# An antibody Fv against an archaeal DUF2283 domain-containing protein

A loop tyrosine, contacted by both VH and VL, was the landmark of this site on an archaeal DUF2283 domain-containing protein. Aspartates lay close by, and the adjoining strands presented a mixture of hydrophobic and polar side chains. All structures and binding outcomes here were computed, and none was measured.

Target sequence: MDVKTKIYYDKDYDQLLISQKQENEKIKHNFMFDDFTISLTGSGKIVAIEVFSASEYLDEMGINSKTLENIQSAEIIIEPKRDFIFIGFMIHSNLITKEGQIRVPLATLPRDYIKA

Starting Fv: VH: QVQLVQSGAEVKKPGSSVKVSCKASGGSFDNSANSWVRQAPGQGLEWMGGIIPYFDIINYAQKFQGRVTITADESTSTAYMELSSLRSEDTAVYYCARNDGMTLGGPLQYWGRGTLVTVSS VL: DIQMTQSPSTLSASVGDRVTITCRASEGIKYPFAWYQQKPGKAPKLLIYKDSNLESGVPSRFSGSRSGTEFTLTISSLQPDDFATYYCQQRSGGQNTFGGGTKVEIK

The two are predicted to dock like this:
Amino acid sequence: MDVKTKIYYDKDYDQLLISQKQENEKIKHNFMFDDFTISLTGSGKIVAIEVFSASEYLDEMGINSKTLENIQSAEIIIEPKRDFIFIGFMIHSNLITKEGQIRVPLATLPRDYIKA
Amino acid sequence: QVQLVQSGAEVKKPGSSVKVSCKASGGSFDNSANSWVRQAPGQGLEWMGGIIPYFDIINYAQKFQGRVTITADESTSTAYMELSSLRSEDTAVYYCARNDGMTLGGPLQYWGRGTLVTVSS
Amino acid sequence: DIQMTQSPSTLSASVGDRVTITCRASEGIKYPFAWYQQKPGKAPKLLIYKDSNLESGVPSRFSGSRSGTEFTLTISSLQPDDFATYYCQQRSGGQNTFGGGTKVEIK
């Protein structure tokens, strides 16, 4: 069974939430960096992200408030890299698809959360 | 009409733990954000963390990370906050609060009456 | 980390006075701001959200504004029901921070 991505945009607070957390998984840690929060399981698996000031942050990628207010679905890809964690996402809004990415430098994470 | 009913006052010894409950009625429990805010006697408000039950996503305030555990039970529409390794400085009224949007930083529209936790030897 | 300074800590005023309470951030804040009222023995009550929007049921004598790093709650004509403690709230990176509070007392 494929994991269903949950997505929510709060237009009043300009906050985007994307989650691939399964019911049998538990968030043990969260880490906040600048305009986003990453939620991790006890094994260090990233299962959710929150993007604050999302329309402003994502505007350079063509993801504006109109796109965010009309989200139908999304997909998320999380890839550990040498010096950062790559978080790529696709947002399906009406008849268009937009892509975004977030890069989290590993140097900004507490040592207890660095497992990749 | 959203109502938040908190568990009763507790007296605890230093080093122990306390778990406070907050049962919600009205609105959508899953599609809301539940926050915990405490207030020591004569002091201001201090946000401890919150949960969005639909996502089971939890944000802890930095000061309390490692000592606080926030959970939710969707089947009973109840949020929980557990604070461990209690000290006398943890004597406070603990409020649950709710925002009908799914944002942990949103306005705290609804408040429980508070739960007094007294930590004394 | 953004520090919030709420001033004054205590304010004495008479019914009918114009009252101004200020929260100042140590650096620029781009997130929405909120104000709460709390009476002794009671839970806080939301007054203002998103900088200047009045919560349902809040009298129009309350207003909120933002200028740079300064956030202001104004009560245009203080009423007996307004003697209370007021808290500002800001959010940064998923962390919520309350100001230290302003107690409005009868003169």

Numbering is sequential along each chain, with no antibody scheme applied. Binder residues carry VH or VL, and unprefixed residues belong to the target.

In the starting model, VH Phe55 of CDR-H2 lay across Lys6, Tyr8, Leu17 and Ser19, while VH Asp56 paired with Lys21. VH Thr103 and VH Pro107 of CDR-H3 met the loop tyrosine, Tyr13, as did VL Pro32. VL Tyr31 rested on Phe52, and VL Arg91 hydrogen-bonded to Gln15. Each variant was built on, and compared with, the best design so far: the incumbent.

## Variant 1

VH Phe55Pro with VH Gly105Asp ranked far worse than the starting design. No reliable pose emerged, so the new contacts could not be read. VH Gly105 had only grazed Tyr13, whereas VH Phe55 had covered a broad patch of strand. Losing that ring, constraining the backbone with proline or adding a carboxylate near an acidic loop could each have contributed.

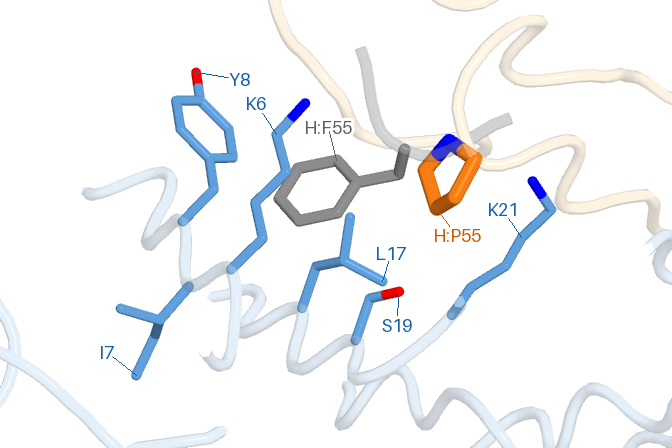
VH Phe55Pro beside Lys6, Tyr8, Leu17 and Ser19, with the old side chain gray, the new one orange and target residues blue. Only one of the repeated predictions is pictured each time, with dashes for its possible hydrogen bonds; the description keeps to bonds found in a majority of the models.

## Variant 2

With VH Gly101Arg and VL Gly94Asn, predicted affinity rose. Neither glycine had made much contact. VH Arg101 now formed salt bridges with Asp10 and Asp12 and lay against Tyr13, while VL Asn94 reached Asn30, which also gained a hydrogen bond from VH Asn59. Charge complementarity was an attractive explanation, although the changes were not tested separately. Both passed into the new incumbent.

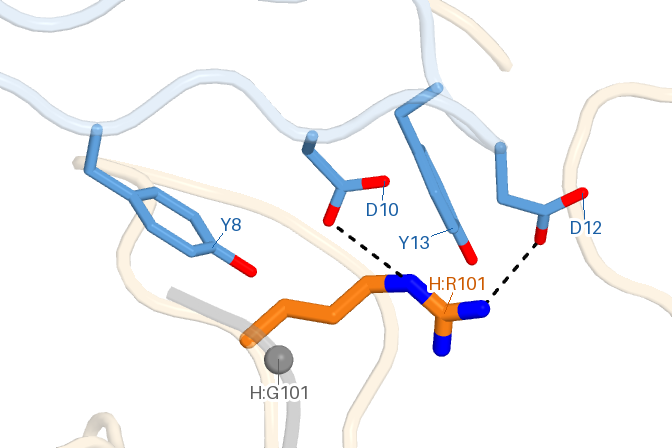
VH Gly101Arg with Tyr8, Asp10, Asp12 and Tyr13.

## Variant 3

The combination of VH Phe55Tyr, VH Ile57Lys and VH Leu104Asn was strongly disfavored by the calculation. The pose shifted, and VH Tyr55 retained only Leu17 from the phenylalanine's patch. VH Lys57 traded packing against Leu17 and Ile27 for a salt bridge to Glu50, VH Asn104 let go of Thr37 and Glu50, and VH Tyr54 lost its backbone hydrogen bond to Lys6. The new ion pair apparently could not repay so much lost packing.

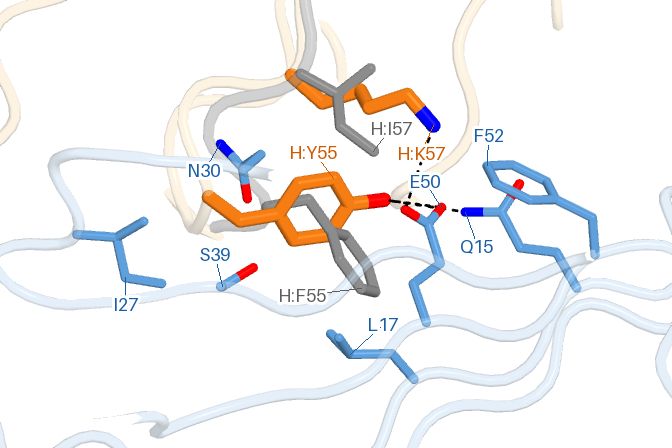
VH Phe55Tyr and VH Ile57Lys near Leu17, Ile27 and Glu50, with the old binder superimposed on the new pose.

## Variant 4

Computed binding went up with VH Tyr54Asn, VH Thr103Leu and VL Gln95Leu, making this the incumbent. VH Asn54 kept the backbone hydrogen bond to Lys6 and replaced ring packing with further hydrogen bonding. Where VH Thr103 had touched Gln15, the leucine lay against Asp10 and Tyr13, plausibly offering the ring a better nonpolar partner. VL position 95 made no lasting contact before or after. Contacts with Asn30 also grew, so no single change could take the credit.

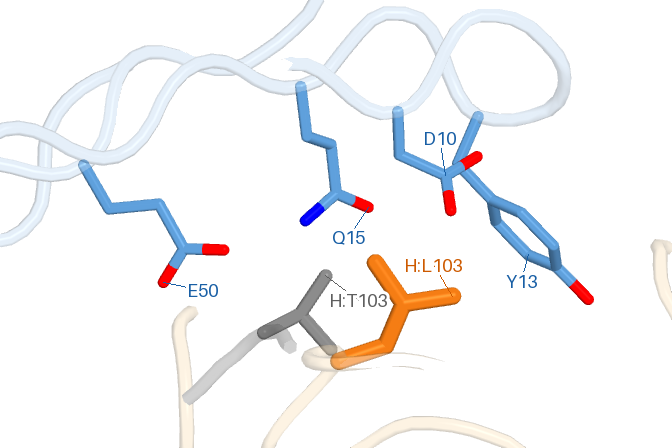
VH Thr103Leu among Asp10, Tyr13, Gln15 and Glu50.

## Variant 5

The reversions VH Arg101Gly and VH Leu103Thr, together with VL Asn94Pro, made predicted affinity fall steeply. The salt bridges to Asp10 and Asp12 vanished, and VH Thr103 hydrogen-bonded to Asp10 but no longer covered Tyr13. VL Pro94 touched Thr37 in place of the hydrogen bond to Asn30. The result was consistent with CDR-H3's hold on the acidic loop being important, though the proline may have added its own cost.

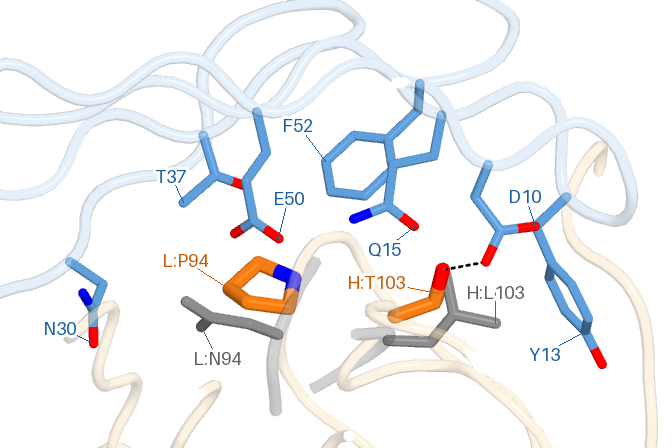
VH Leu103Thr and VL Asn94Pro with Asp10, Tyr13, Gln15, Asn30 and Thr37.

## Variant 6

VL Tyr31Lys plus VL Lys50Arg ranked worse than the incumbent. VL Lys31 still reached Phe52 but gave up Met32, and VL Arg50 lay against Asp12 and Tyr13 without the lysine's hydrogen bond to the Asp12 backbone. New bonds to the Asn30 backbone came alongside lost contacts with Leu17 and Gln15. A flat ring probably spanned Met32 and Phe52 better than a flexible, charged chain.

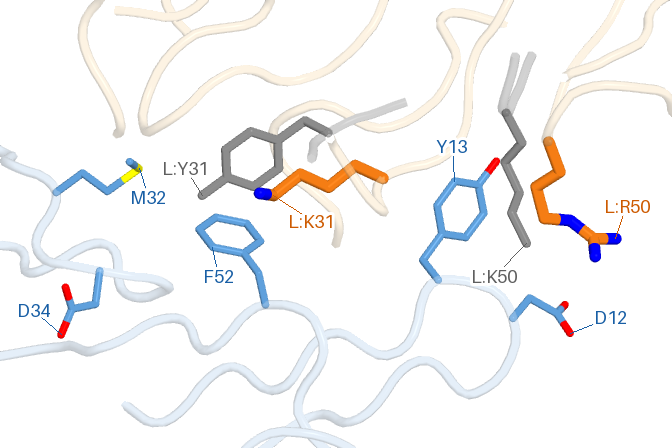
VL Tyr31Lys and VL Lys50Arg beside Asp12, Tyr13, Met32 and Phe52.

## Variant 7

After VH Asp56Gly, VH Arg101Asp and VH Leu103Ile, computed binding went down sharply. The Fv shifted, and salt bridges to Lys21, Asp10, Asp12 and Asp35 were lost. VH Ile103 kept the leucine's partners, which pointed suspicion toward the charge changes. In particular, an aspartate at VH position 101 would be expected to repel the carboxylates that arginine had engaged.

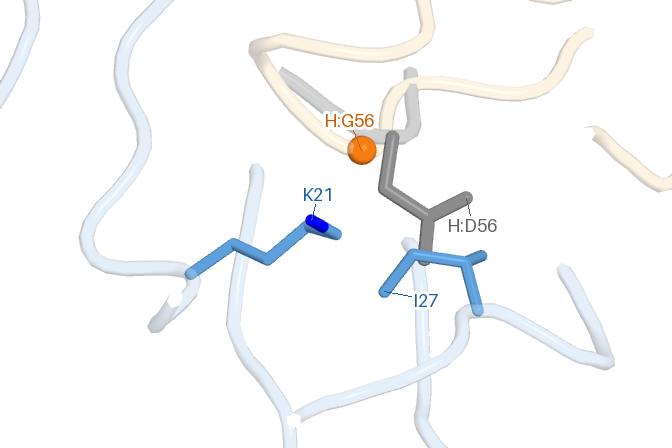
VH Asp56Gly near Lys21 and Ile27, with the old binder overlaid on the new pose.

## Variant 8

Pairing VH Pro107Ile with VL Asn94Arg lowered predicted affinity. VH Ile107 met Tyr13 as the proline had, and VL Arg94 hydrogen-bonded to Ser39 as well as Asn30. However, VH Ile58 lost its backbone bond to Asn30, and VH Asn59 its packing there. The long arginine may have disturbed CDR-H2, but with other contacts gained, the balance did not clearly explain the result.

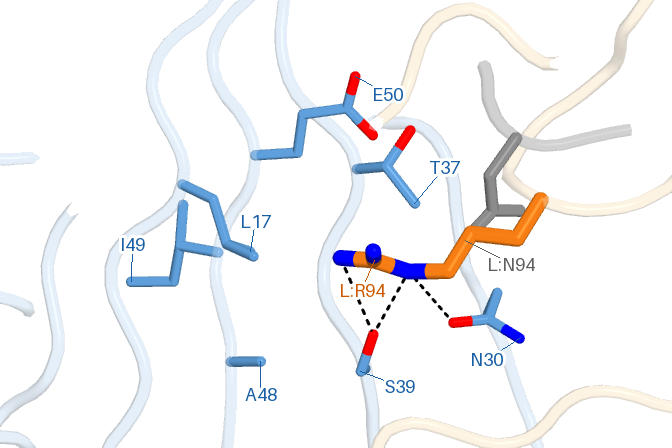
VL Asn94Arg with Asn30, Thr37, Ser39 and Glu50.

## Variant 9

VH Phe55Leu, VH Arg101Met and VL Ser92Leu were together disfavored by the calculation. VH Leu55 held Tyr8 and Leu17 and made a backbone bond to Ser19, but no longer covered Lys6 or Ile7. VH Met101, long but uncharged, could not replace the arginine's salt bridges. VL Leu92 found no stable partner where serine had brushed Met32. Either VH change could have accounted for the decline.

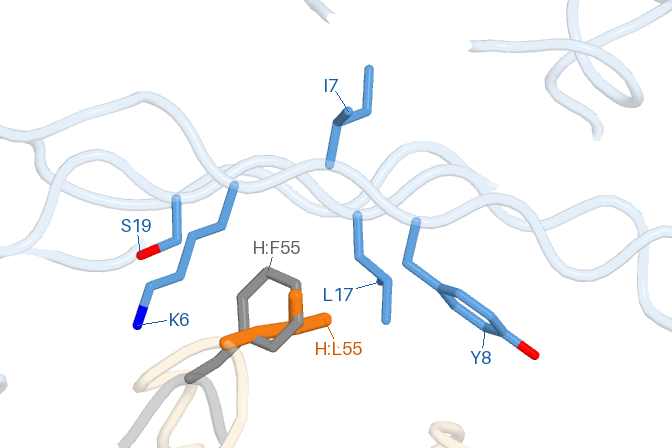
VH Phe55Leu against Lys6, Ile7, Tyr8, Leu17 and Ser19.

## Variant 10

A variant carrying VH Phe55Tyr, VL Arg91Asn and VL Ser92Asp ranked much worse. VH Tyr55 hydrogen-bonded to the Ile7 backbone but left Leu17 and Ser19. Shortening VL Arg91 removed its hydrogen bond to Gln15 and its salt bridge to Glu50, while VL Asp92 merely skimmed Phe52. Besides the lost packing, a more negative CDR-L3 probably suited this acidic surface poorly.

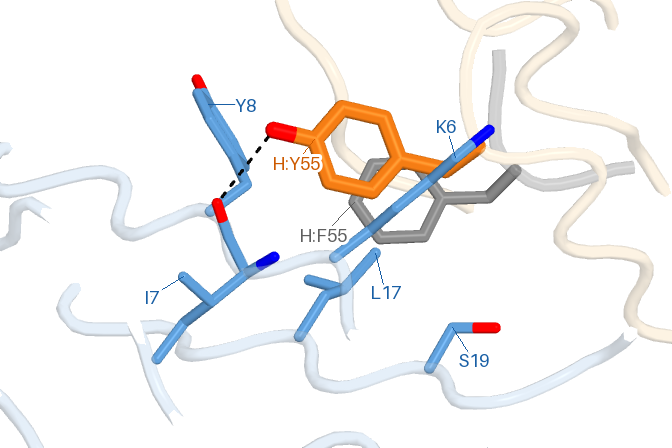
VH Phe55Tyr beside Lys6, Ile7, Tyr8, Leu17 and Ser19.

## Variant 11

With VH Met102Asp, VL Ser92Tyr and VL Asn94Arg, predicted affinity fell a long way. VL gained contacts, its new tyrosine resting on Met32 and its arginine reaching Ser39 and Glu50. But VH Asp102 abandoned the methionine's packing against Tyr8 and sat close to Asp10, which lost its salt bridge to VH Arg101. Repulsion was a likely cause, perhaps compounded by CDR-H2 again losing contacts with Asn30.

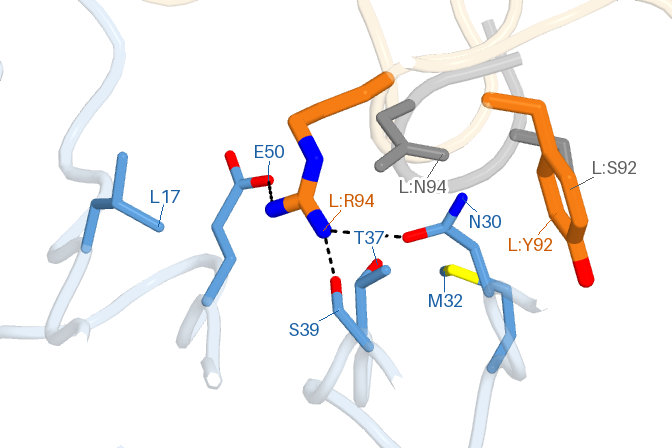
VL Asn94Arg and VL Ser92Tyr with Asn30, Met32, Ser39 and Glu50.

## Variant 12

VH Ile58Leu and VH Leu103Trp sent computed binding far down. VH Leu58 lost the backbone hydrogen bond to Asn30. The tryptophan kept Tyr13 but left Asp10, extending to Gln15 and Phe52 and hydrogen-bonding to Glu50. Meanwhile VL Arg91 lost its bond to Gln15, suggesting that the indole gained its contacts at a neighbor's expense.

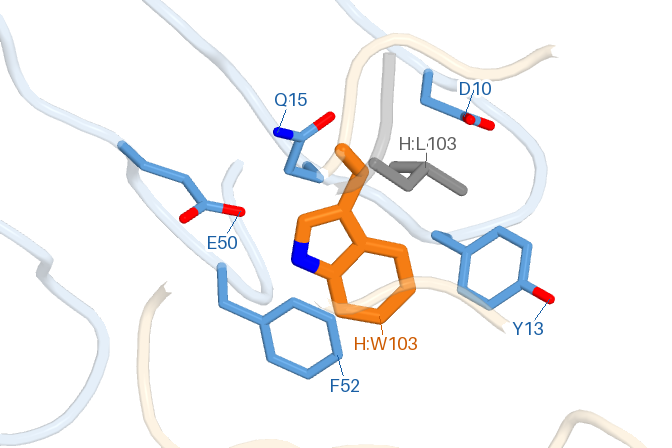
VH Leu103Trp among Asp10, Tyr13, Gln15, Glu50 and Phe52.

## Variant 13

Combining VH Phe55Leu with VH Leu103Trp was also heavily disfavored by the calculation. VH Leu55 covered less than the ring had, missing Ile7 and Ser19. The tryptophan again left Asp10 and bonded to Glu50, and VL Arg91 again lost its bond to Gln15. The backbone bond to Asn30 disappeared even with VH Ile58 intact, so that loss did not require a change at the position itself.

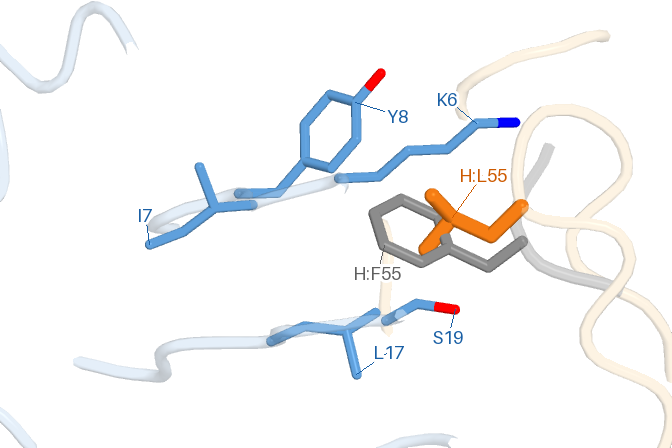
VH Phe55Leu with Lys6, Ile7, Tyr8, Leu17 and Ser19.

## Variant 14

VH Ile58Thr, VL Tyr31Phe and VL Ser92Asn ranked better and were carried into the incumbent. The contacts offered little explanation. VH Thr58 preserved the backbone bond to Asn30, VL Phe31 covered Met32 and Phe52 as tyrosine had, and VL Asn92 remained at the fringe of Met32. VL Arg91 even lost its salt bridge to Glu50, which, like the tyrosine hydroxyl, appeared dispensable here.

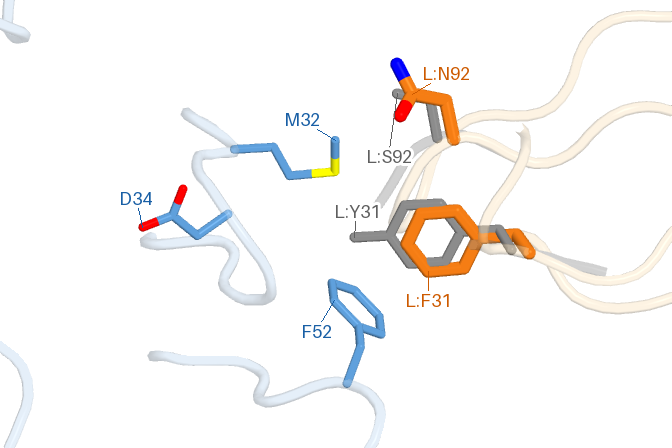
VL Tyr31Phe and VL Ser92Asn near Met32, Asp34 and Phe52.

## Variant 15

On introducing VH Phe55Val, VH Pro107Gln and VL Asn94Ile, predicted affinity fell sharply. VH Gln107 added a hydrogen bond to Tyr13, and VL Ile94 settled against Asn30 and Thr37, which the asparagine had by then only brushed. VH Val55, however, lost Ile7 and Tyr8, and VL Lys30 lost its bond to the Asp34 backbone. Valine was probably too small to stand in for the ring.

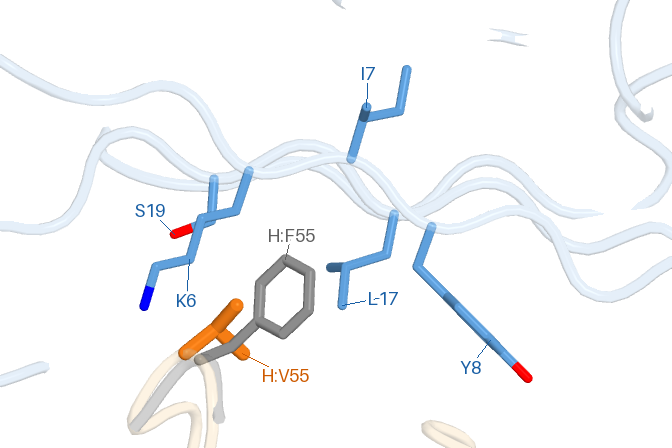
VH Phe55Val beside Lys6, Ile7, Tyr8, Leu17 and Ser19.

## Variant 16

VH Arg101Trp with VH Leu103Trp ranked far worse. VH Trp103 kept the leucine's partners, Asp10, Tyr13 and Gln15, while VH Trp101 leaned on Tyr13 and forfeited the salt bridges to Asp10 and Asp12. VL Arg91 regained its pairing with Glu50. Added aromatic surface seemed a poor substitute for positive charge at the acidic loop, and the bulk may have carried a cost too.

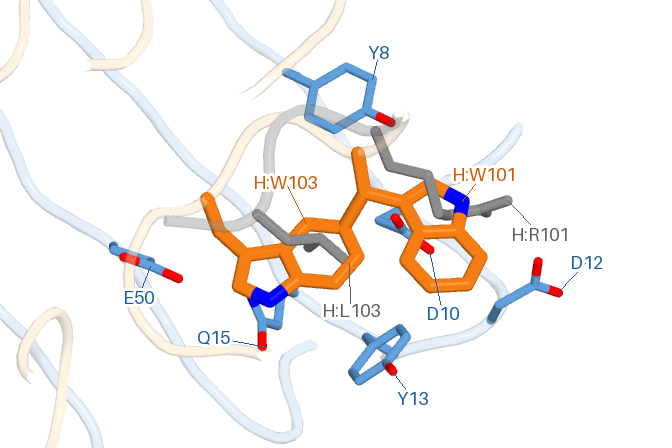
VH Leu103Trp and VH Arg101Trp with Asp10, Asp12, Tyr13 and Gln15.

## The final design and what the target wanted

Variant 14 was the overall best, ranking far better than the start. It carried VH Tyr54Asn, VH Ile58Thr, VH Gly101Arg and VH Thr103Leu, with VL Tyr31Phe, VL Ser92Asn, VL Gly94Asn and VL Gln95Leu.

Final Fv: VH: QVQLVQSGAEVKKPGSSVKVSCKASGGSFDNSANSWVRQAPGQGLEWMGGIIPNFDITNYAQKFQGRVTITADESTSTAYMELSSLRSEDTAVYYCARNDRMLLGGPLQYWGRGTLVTVSS VL: DIQMTQSPSTLSASVGDRVTITCRASEGIKFPFAWYQQKPGKAPKLLIYKDSNLESGVPSRFSGSRSGTEFTLTISSLQPDDFATYYCQQRNGNLNTFGGGTKVEIK

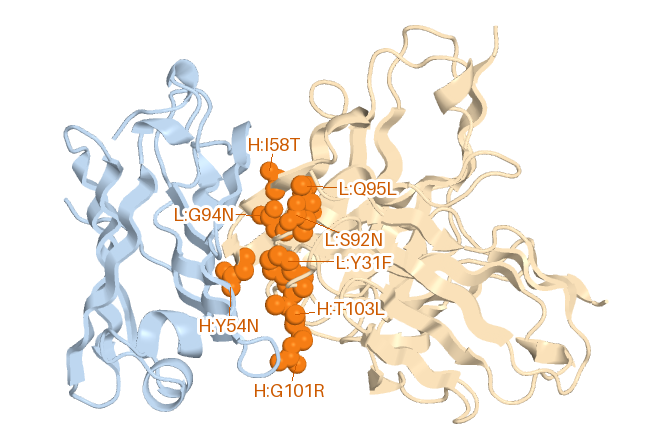
The whole final complex, with the target pale blue, the binder pale orange and side chains that differ from the start as orange spheres.

Every variant combined changes, so preferences at individual positions remained inferences. On the strands, the predictions favored phenylalanine at VH 55, spanning Lys6, Ile7, Tyr8, Leu17 and Ser19. It was supported by an acid at VH 56 for Lys21, an aliphatic side chain at VH 57 for Leu17 and Ile27, and backbone hydrogen bonds from VH 54 to Lys6 and VH 58 to Asn30.

Around Tyr13, they favored arginine at VH 101 for Asp10 and Asp12, methionine at VH 102 for Tyr8, and a medium-sized hydrophobe, leucine, at VH 103. In VL, the best-ranked designs kept an aromatic ring at VL 31 over Met32 and Phe52, lysine at VL 50 beside Asp12, and arginine at VL 91 bonded to Gln15.

The calculation disfavored variants that replaced VH Phe55, even with tyrosine, removed the charge at VH 101, brought carboxylates toward the acidic loop, or placed tryptophan at VH 103 or arginine at VL 94. New contacts elsewhere did not rescue predicted affinity when the aromatic packing on the strands or the salt bridges to Asp10 and Asp12 had been given up.